Nanobody variants against a RelE/ParE family protein

The target was a plasmid stabilization system protein of the RelE/ParE family, from Lactobacillaceae.

Target sequence: MTSEKYQIRFKGAAKQDITSLYNYLKQQFGSQVAHQKVNDLQDSISKLSNLSGLGRDASELSEVLTGYHYLHLTKNTVFYQILSNESRVEILRIYSNRMDVLEHLLSDFTDYDHNE

Starting nanobody, numbered sequentially along the chain: QVQLQESGGGLVQAGGSLTLSCAVSGLTFSIEITGWFRQAPGKEREFVAAISRSGGSTYYTDSVKGRFTISRDNAKNTVFLQMNSLKPEDTAVYYCAADPQDLGVLPSYPLLYDYWGQGTQVTVSS

Predicted structure:
Amino acid sequence: MTSEKYQIRFKGAAKQDITSLYNYLKQQFGSQVAHQKVNDLQDSISKLSNLSGLGRDASELSEVLTGYHYLHLTKNTVFYQILSNESRVEILRIYSNRMDVLEHLLSDFTDYDHNE
Amino acid sequence: QVQLQESGGGLVQAGGSLTLSCAVSGLTFSIEITGWFRQAPGKEREFVAAISRSGGSTYYTDSVKGRFTISRDNAKNTVFLQMNSLKPEDTAVYYCAADPQDLGVLPSYPLLYDYWGQGTQVTVSS
Repeated sequence: MTSEKYQIRFKGAAKQDITSLYNYLKQQFGSQVAHQKVNDLQDSISKLSNLSGLGRDASELSEVLTGYHYLHLTKNTVFYQILSNESRVEILRIYSNRMDVLEHLLSDFTDYDHNE
Repeated sequence: QVQLQESGGGLVQAGGSLTLSCAVSGLTFSIEITGWFRQAPGKEREFVAAISRSGGSTYYTDSVKGRFTISRDNAKNTVFLQMNSLKPEDTAVYYCAADPQDLGVLPSYPLLYDYWGQGTQVTVSS
């Protein structure tokens, strides 16, 4: 592939999110299942290096999320930002699809829930 | 900023030994974990070993346990990989990687590491 590749970088909160996911899965299902699920998630995220637009524009969820993107996977939603001038994709958060993802996005990335 | 520079690679016969070094410069106090990964031609980059800043936690992939030892010298901001009993299967480009967060139970996931060196070639002849 001769097209430009984007560097994937996890922000600190996303590193905590994936670590928490691993620990939860290990406790519930054991380390083998936990590693397999984290590997699957990593593989899905890694596709953004060649296909940074694979996810959807988060402004579709709310105008206040303009400038962000999300990748909706089977069990998780990956919230990210494309920094085109730096050829970099930044993974900002990884949410469980069992939670209210939009409410959490608004709380985490806007002043929507200022008093939390 | 943090920069990583690997050294110590080369050609060695099977059964031999090499010591790789990773010099860490820049904002070195911010780094909580340093690791080694390797990539053979036609294969994906794989985890080899990692060490916490304190040196109290070390991690190894199964295929190198007992043969490789990771260590650090904090006064020199250098992490070492002592490779003994080398096999042709150990032939790869070895990369140093570092991250400002202690990655805990996920040191083997390369996408979690912010900083990378350029790599050093290790070739093990039969």

All structures and effects described here were computed, and none was measured by experiment.

The first variant carried Leu112→Gly in the nanobody's CDR3 loop. Leu112 lay against the target's Phe10 and Ile18 and made a backbone hydrogen bond to Lys15. The variant was far less likely to bind, by the model. No reliable placement on the target emerged, probably because glycine removed a hydrophobic anchor and loosened the loop.

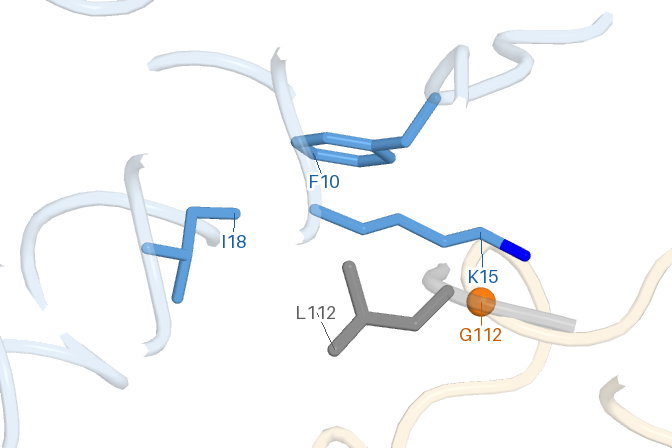
Leu112→Gly, with the old side chain in gray, the new residue in orange and the target's Phe10, Lys15 and Ile18 in blue. Here and below, any dashes link polar atoms that lie close in one sampled model; the discussion ignores those that don't recur across predictions.

Pro107→Ala changed a CDR3 residue that had no consistent contact with the target. It came out ahead in the prediction and was kept. Alanine made no consistent contact either, and the nanobody's Tyr109 lost a hydrogen bond to the target's Asn39. The contacts did not explain the gain, though removing the proline ring may have let the loop settle differently.

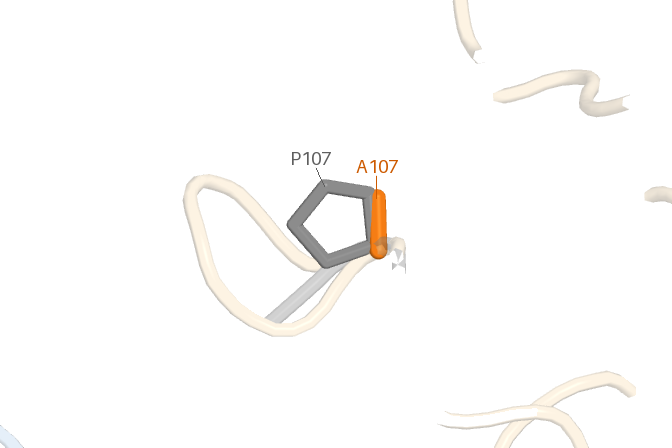
Pro107→Ala, with no target residue near enough to be drawn.

Leu111→Ile and Leu112→His were tried together. Leu111 touched the target's Phe10 and Ser46, beside Leu112 on Phe10 and Ile18. The pair was predicted to weaken binding and was dropped. Ile111 kept only Phe10, while His112 gained a hydrogen bond to Gln42 but lost Ile18 and the backbone bond to Lys15. Other contacts shifted too, and the nanobody's Asp114 lost its salt bridge to Lys15. A polar ring may have suited this hydrophobic patch poorly, but the two effects could not be separated.

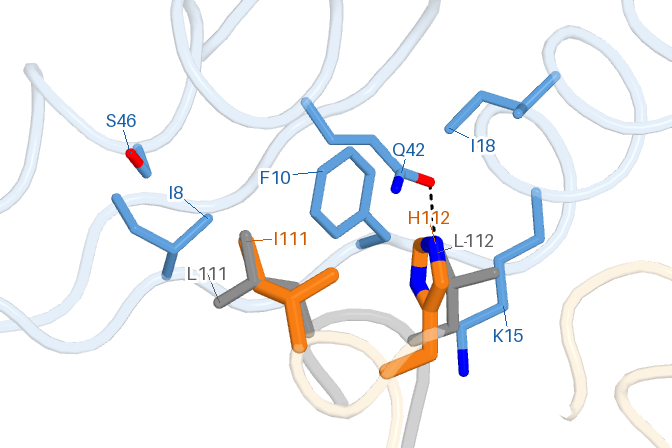
Leu111→Ile and Leu112→His among the target's Phe10, Lys15, Ile18, Gln42 and Ser46.

Asp99→Tyr replaced a CDR3 residue that formed a salt bridge with the target's Lys15. The variant fell far behind the best design so far in the prediction. The model found no dependable arrangement of the complex, which could have reflected the lost charge, the added bulk or both.

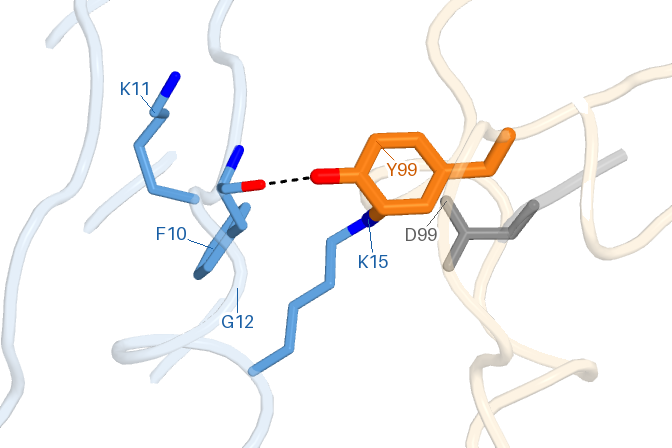
Asp99→Tyr near the target's Phe10, Lys11, Gly12 and Lys15.

Asp99→Gly removed the same salt-bridging side chain and put nothing in its place. It was predicted to weaken binding greatly, again without a reliable docked structure. Since a large and a tiny replacement fared alike, the missing carboxylate was the likely common cause.

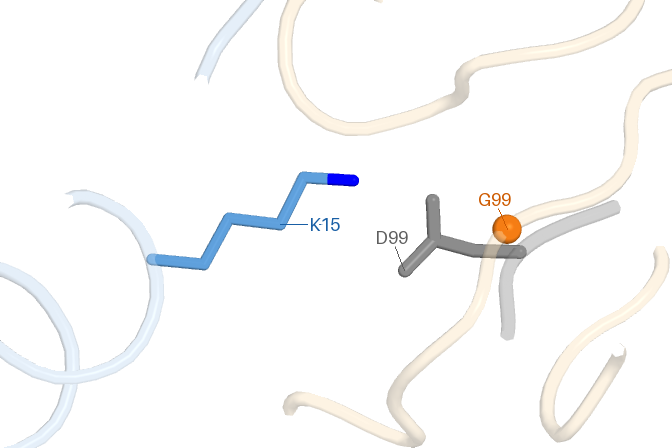
Asp99→Gly beside the target's Lys15.

Tyr109→Phe took the hydroxyl from a nanobody residue that hydrogen-bonded to the target's His35, including its backbone, and rested on His35, Val38, Asn39 and Gln42. Predicted binding was about unchanged, and the tyrosine stayed. Phenylalanine kept the packing without the hydrogen bonds, although the nanobody's Leu112 lost contact with Ile18. Covering this helical surface apparently mattered more than bonding to it.

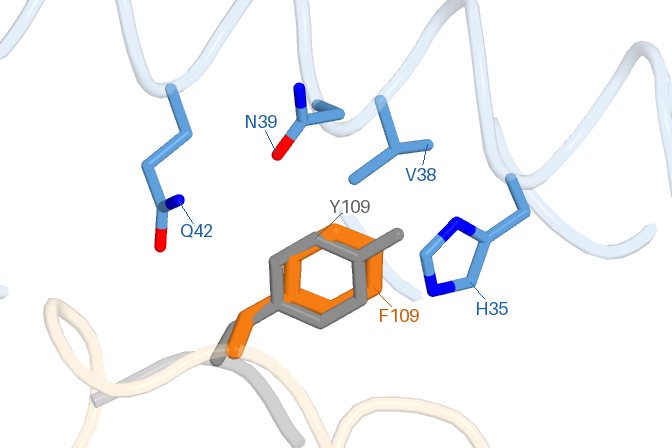
Tyr109→Phe against the target's His35, Val38, Asn39 and Gln42.

The next variant combined Tyr109→His, at the same site, with Asp114→Tyr, which removed the nanobody's other salt bridge to the target's Lys15. By the model it was less likely to bind, and it was set aside. His109 hydrogen-bonded to His35, Asn39 and Gln42 but packed only against Val38 and Gln42, and Tyr114 lay against Arg9. The new polar bonds may not have made up for reduced packing and the lost charge pair.

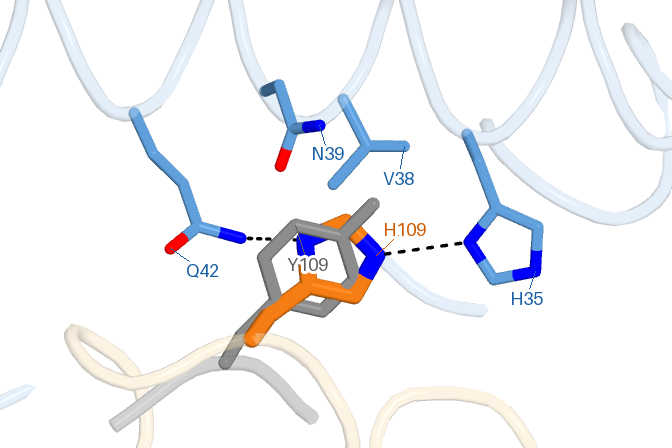
Tyr109→His with the target's His35, Val38, Asn39 and Gln42.

Val105→Arg was paired with Leu112→Phe. Val105 rested on the target's Tyr22, and Leu112 on Phe10 and Ile18. The combination came out behind in the prediction and was discarded. Arg105 still touched Tyr22 but brought its positive charge close to the target's Lys26. Phe112 kept the leucine's contacts and added Val38, while the nanobody's Tyr109 lost its packing on Gln42 and Leu111 lost Ser46. Charge repulsion and crowding by the larger ring were both plausible causes.

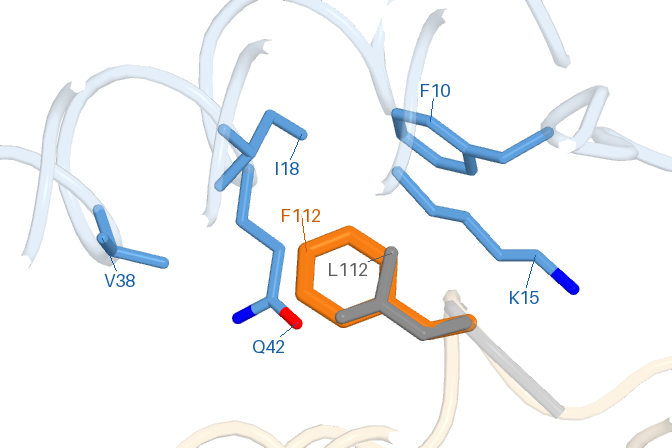
Leu112→Phe among the target's Phe10, Lys15, Ile18, Val38 and Gln42.

Asp99→Glu and Tyr109→His altered both a salt bridge to the target's Lys15 and the ring covering its His35, Val38, Asn39 and Gln42. The prediction was for much weaker binding, and neither mutation was kept. Glu99 preserved the salt bridge, but His109 now reached only Gln42. The longer acid may have shifted the loop, or histidine may have covered the helix poorly. Either way, keeping the charge pair was not enough.

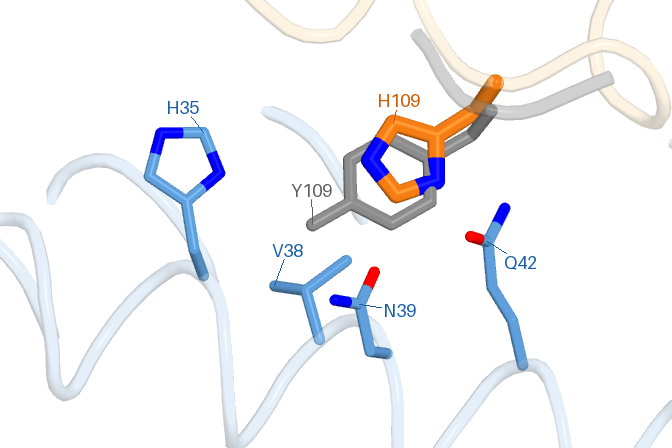
Tyr109→His, from the variant containing Glu99, near the target's His35, Val38, Asn39 and Gln42.

Pro100→Arg and Ser108→Leu involved two peripheral CDR3 residues. Pro100 only grazed the target's Lys15, and Ser108 had no lasting contact. The variant came out roughly level in the prediction and was not adopted. Arg100 found no regular partner and Leu108 just brushed His35, so both probably lay too far from the surface to contribute much.

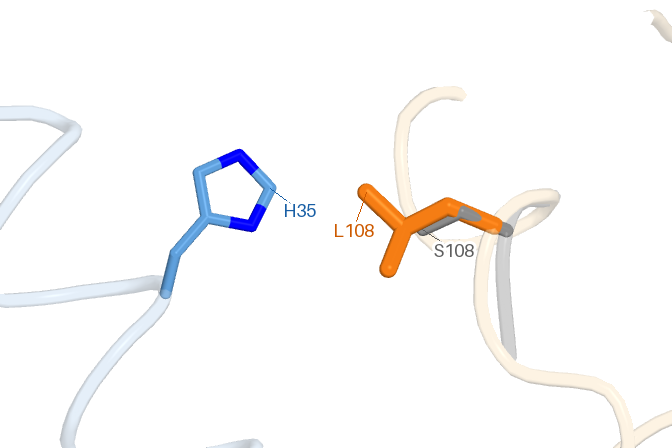
Ser108→Leu near the target's His35.

Leu106→Tyr enlarged a nanobody side chain that sat against the target's Ile18, Thr19 and Tyr22. This made the design much less likely to bind, by the model. No trustworthy complex was obtained, suggesting that the space along this helix could not take a large ring with a polar tip.

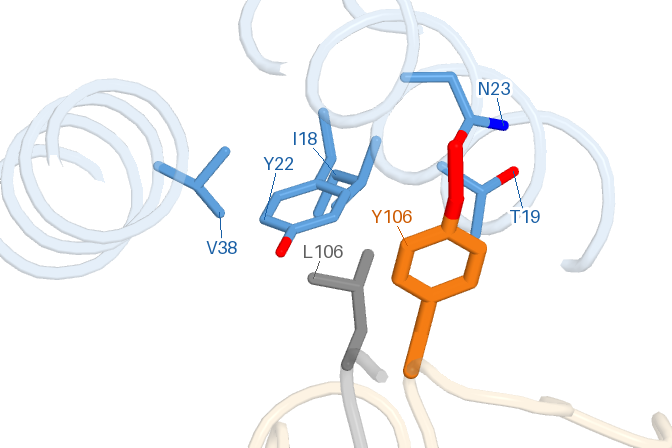
Leu106→Tyr near the target's Ile18, Thr19, Tyr22, Asn23 and Val38.

Val105→Pro came with Tyr109→Leu. Val105 touched the target's Tyr22, while Tyr109 bonded to His35 and covered Val38, Asn39 and Gln42. Together they were predicted to strengthen binding, and both joined Ala107 in the best design so far. Pro105 stayed on Tyr22, Leu109 gave up His35 but kept the other three contacts, and the nanobody's Leu111 gained Ile8. Proline may have steadied the loop and leucine may have fitted more closely, but neither was tested alone.

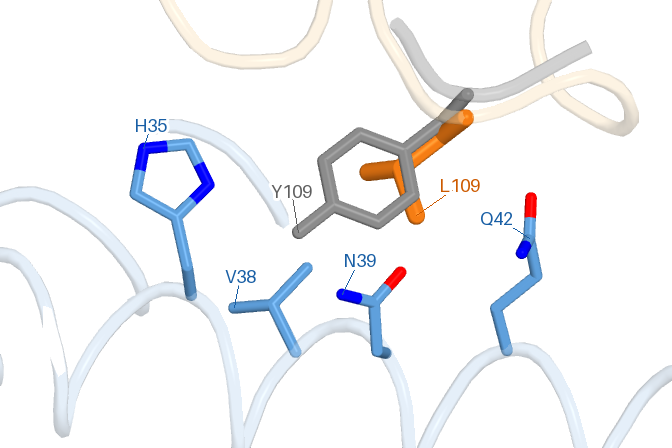
Tyr109→Leu beside the target's His35, Val38, Asn39 and Gln42.

Leu111→Tyr changed a residue that now lay between the target's strand (Ile8 and Phe10) and a helix (Gln42 and Ser46), with a backbone hydrogen bond to Gln42. The model rated the variant less likely to bind, so leucine remained. Tyrosine kept only the packing on Phe10 and Gln42. The nanobody's Leu109 also lost Gln42 and its Leu112 lost Ile18, as though the ring had lifted this stretch of the loop away.

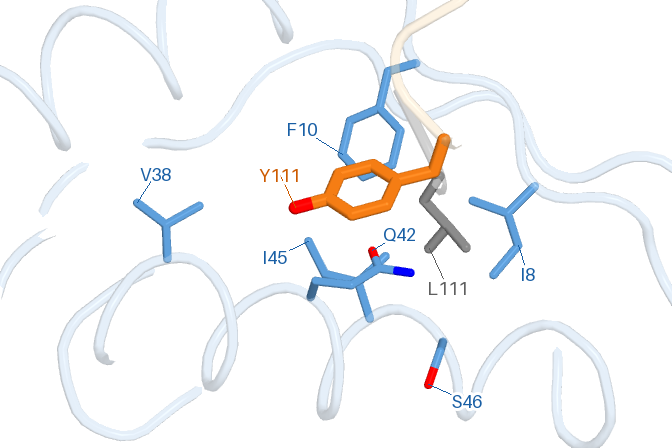
Leu111→Tyr among the target's Ile8, Phe10, Gln42, Ile45 and Ser46.

Leu106→Val shortened the side chain lying on the target's Ile18, Thr19 and Tyr22. The prediction put it ahead, and it was carried forward. Valine lost Ile18 but held Thr19 and Tyr22, and the nanobody's Leu103 gained contact with Lys15. A smaller hydrophobic residue perhaps let the loop sit closer, consistent with the result for tyrosine here.

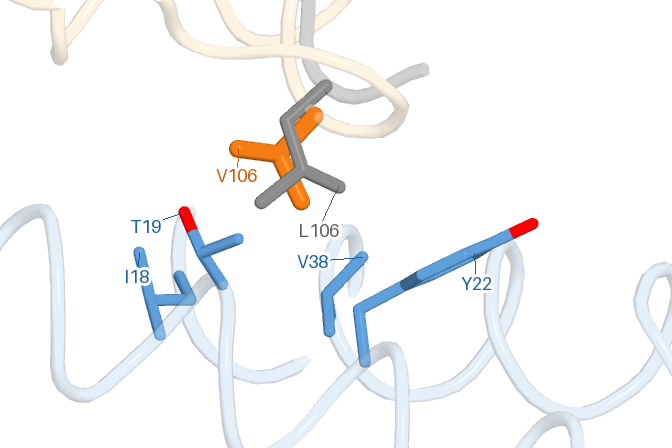
Leu106→Val beside the target's Ile18, Thr19, Tyr22 and Val38.

Val106→Glu placed a charge where valine touched the target's Thr19 and Tyr22. Predicted binding weakened sharply, and valine was retained. Glutamate touched only Tyr22, the nanobody's Leu103 lost Lys15, and its Leu109 lost Val38 and Asn39. A carboxylate was probably costly to bury on this largely nonpolar surface, disturbing the packing around it.

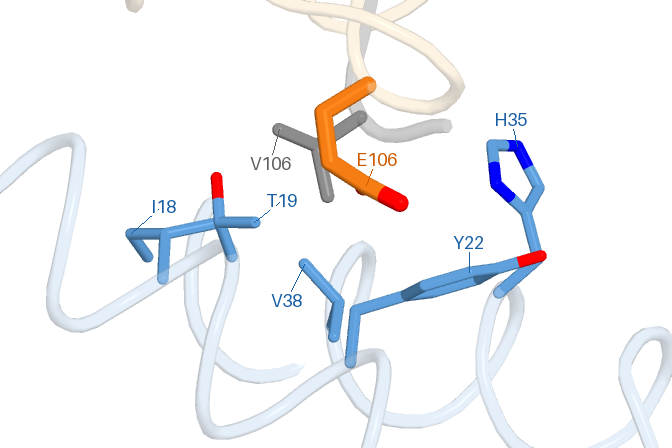
Val106→Glu near the target's Ile18, Thr19, Tyr22, His35 and Val38.

The best design overall carried Val105→Pro, Leu106→Val, Pro107→Ala and Tyr109→Leu. It was far more likely to bind than the starting nanobody, by the model, and its interface was predicted with confidence.

Final sequence: QVQLQESGGGLVQAGGSLTLSCAVSGLTFSIEITGWFRQAPGKEREFVAAISRSGGSTYYTDSVKGRFTISRDNAKNTVFLQMNSLKPEDTAVYYCAADPQDLGPVASLPLLYDYWGQGTQVTVSS

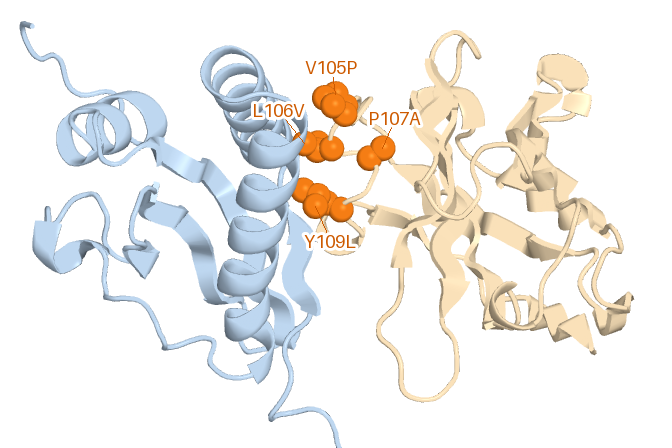
The final complex, with the target in pale blue, the nanobody in pale orange and the side chains that differ from the start as orange spheres.

On this target, the predictions favored a CDR3 that combined compact hydrophobic side chains with acids around the target's Lys15. Nanobody positions 111 and 112 did best as leucines, the first reaching the target's Ile8, Phe10, Gln42 and Ser46, and the second Phe10 and Ile18, each with a backbone hydrogen bond. Position 106 favored a small nonpolar residue against Thr19 and Tyr22, with proline at 105 also resting on Tyr22. Position 109 appeared to need nonpolar coverage of Val38, Asn39 and Gln42 more than hydrogen bonds to His35. Alanine was preferred to proline at 107 despite making no steady contact. Asp99 and Asp114 both paired with Lys15, with firmer evidence for keeping Asp99.

The predictions argued against removing the acid at 99, glycine at 112, tyrosine at 106 or 111, and glutamate at 106. Histidine at 109 or 112, isoleucine at 111, phenylalanine at 112, arginine at 105, glutamate at 99 and tyrosine at 114 appeared only in paired mutations that came out behind, so the case against each was less certain.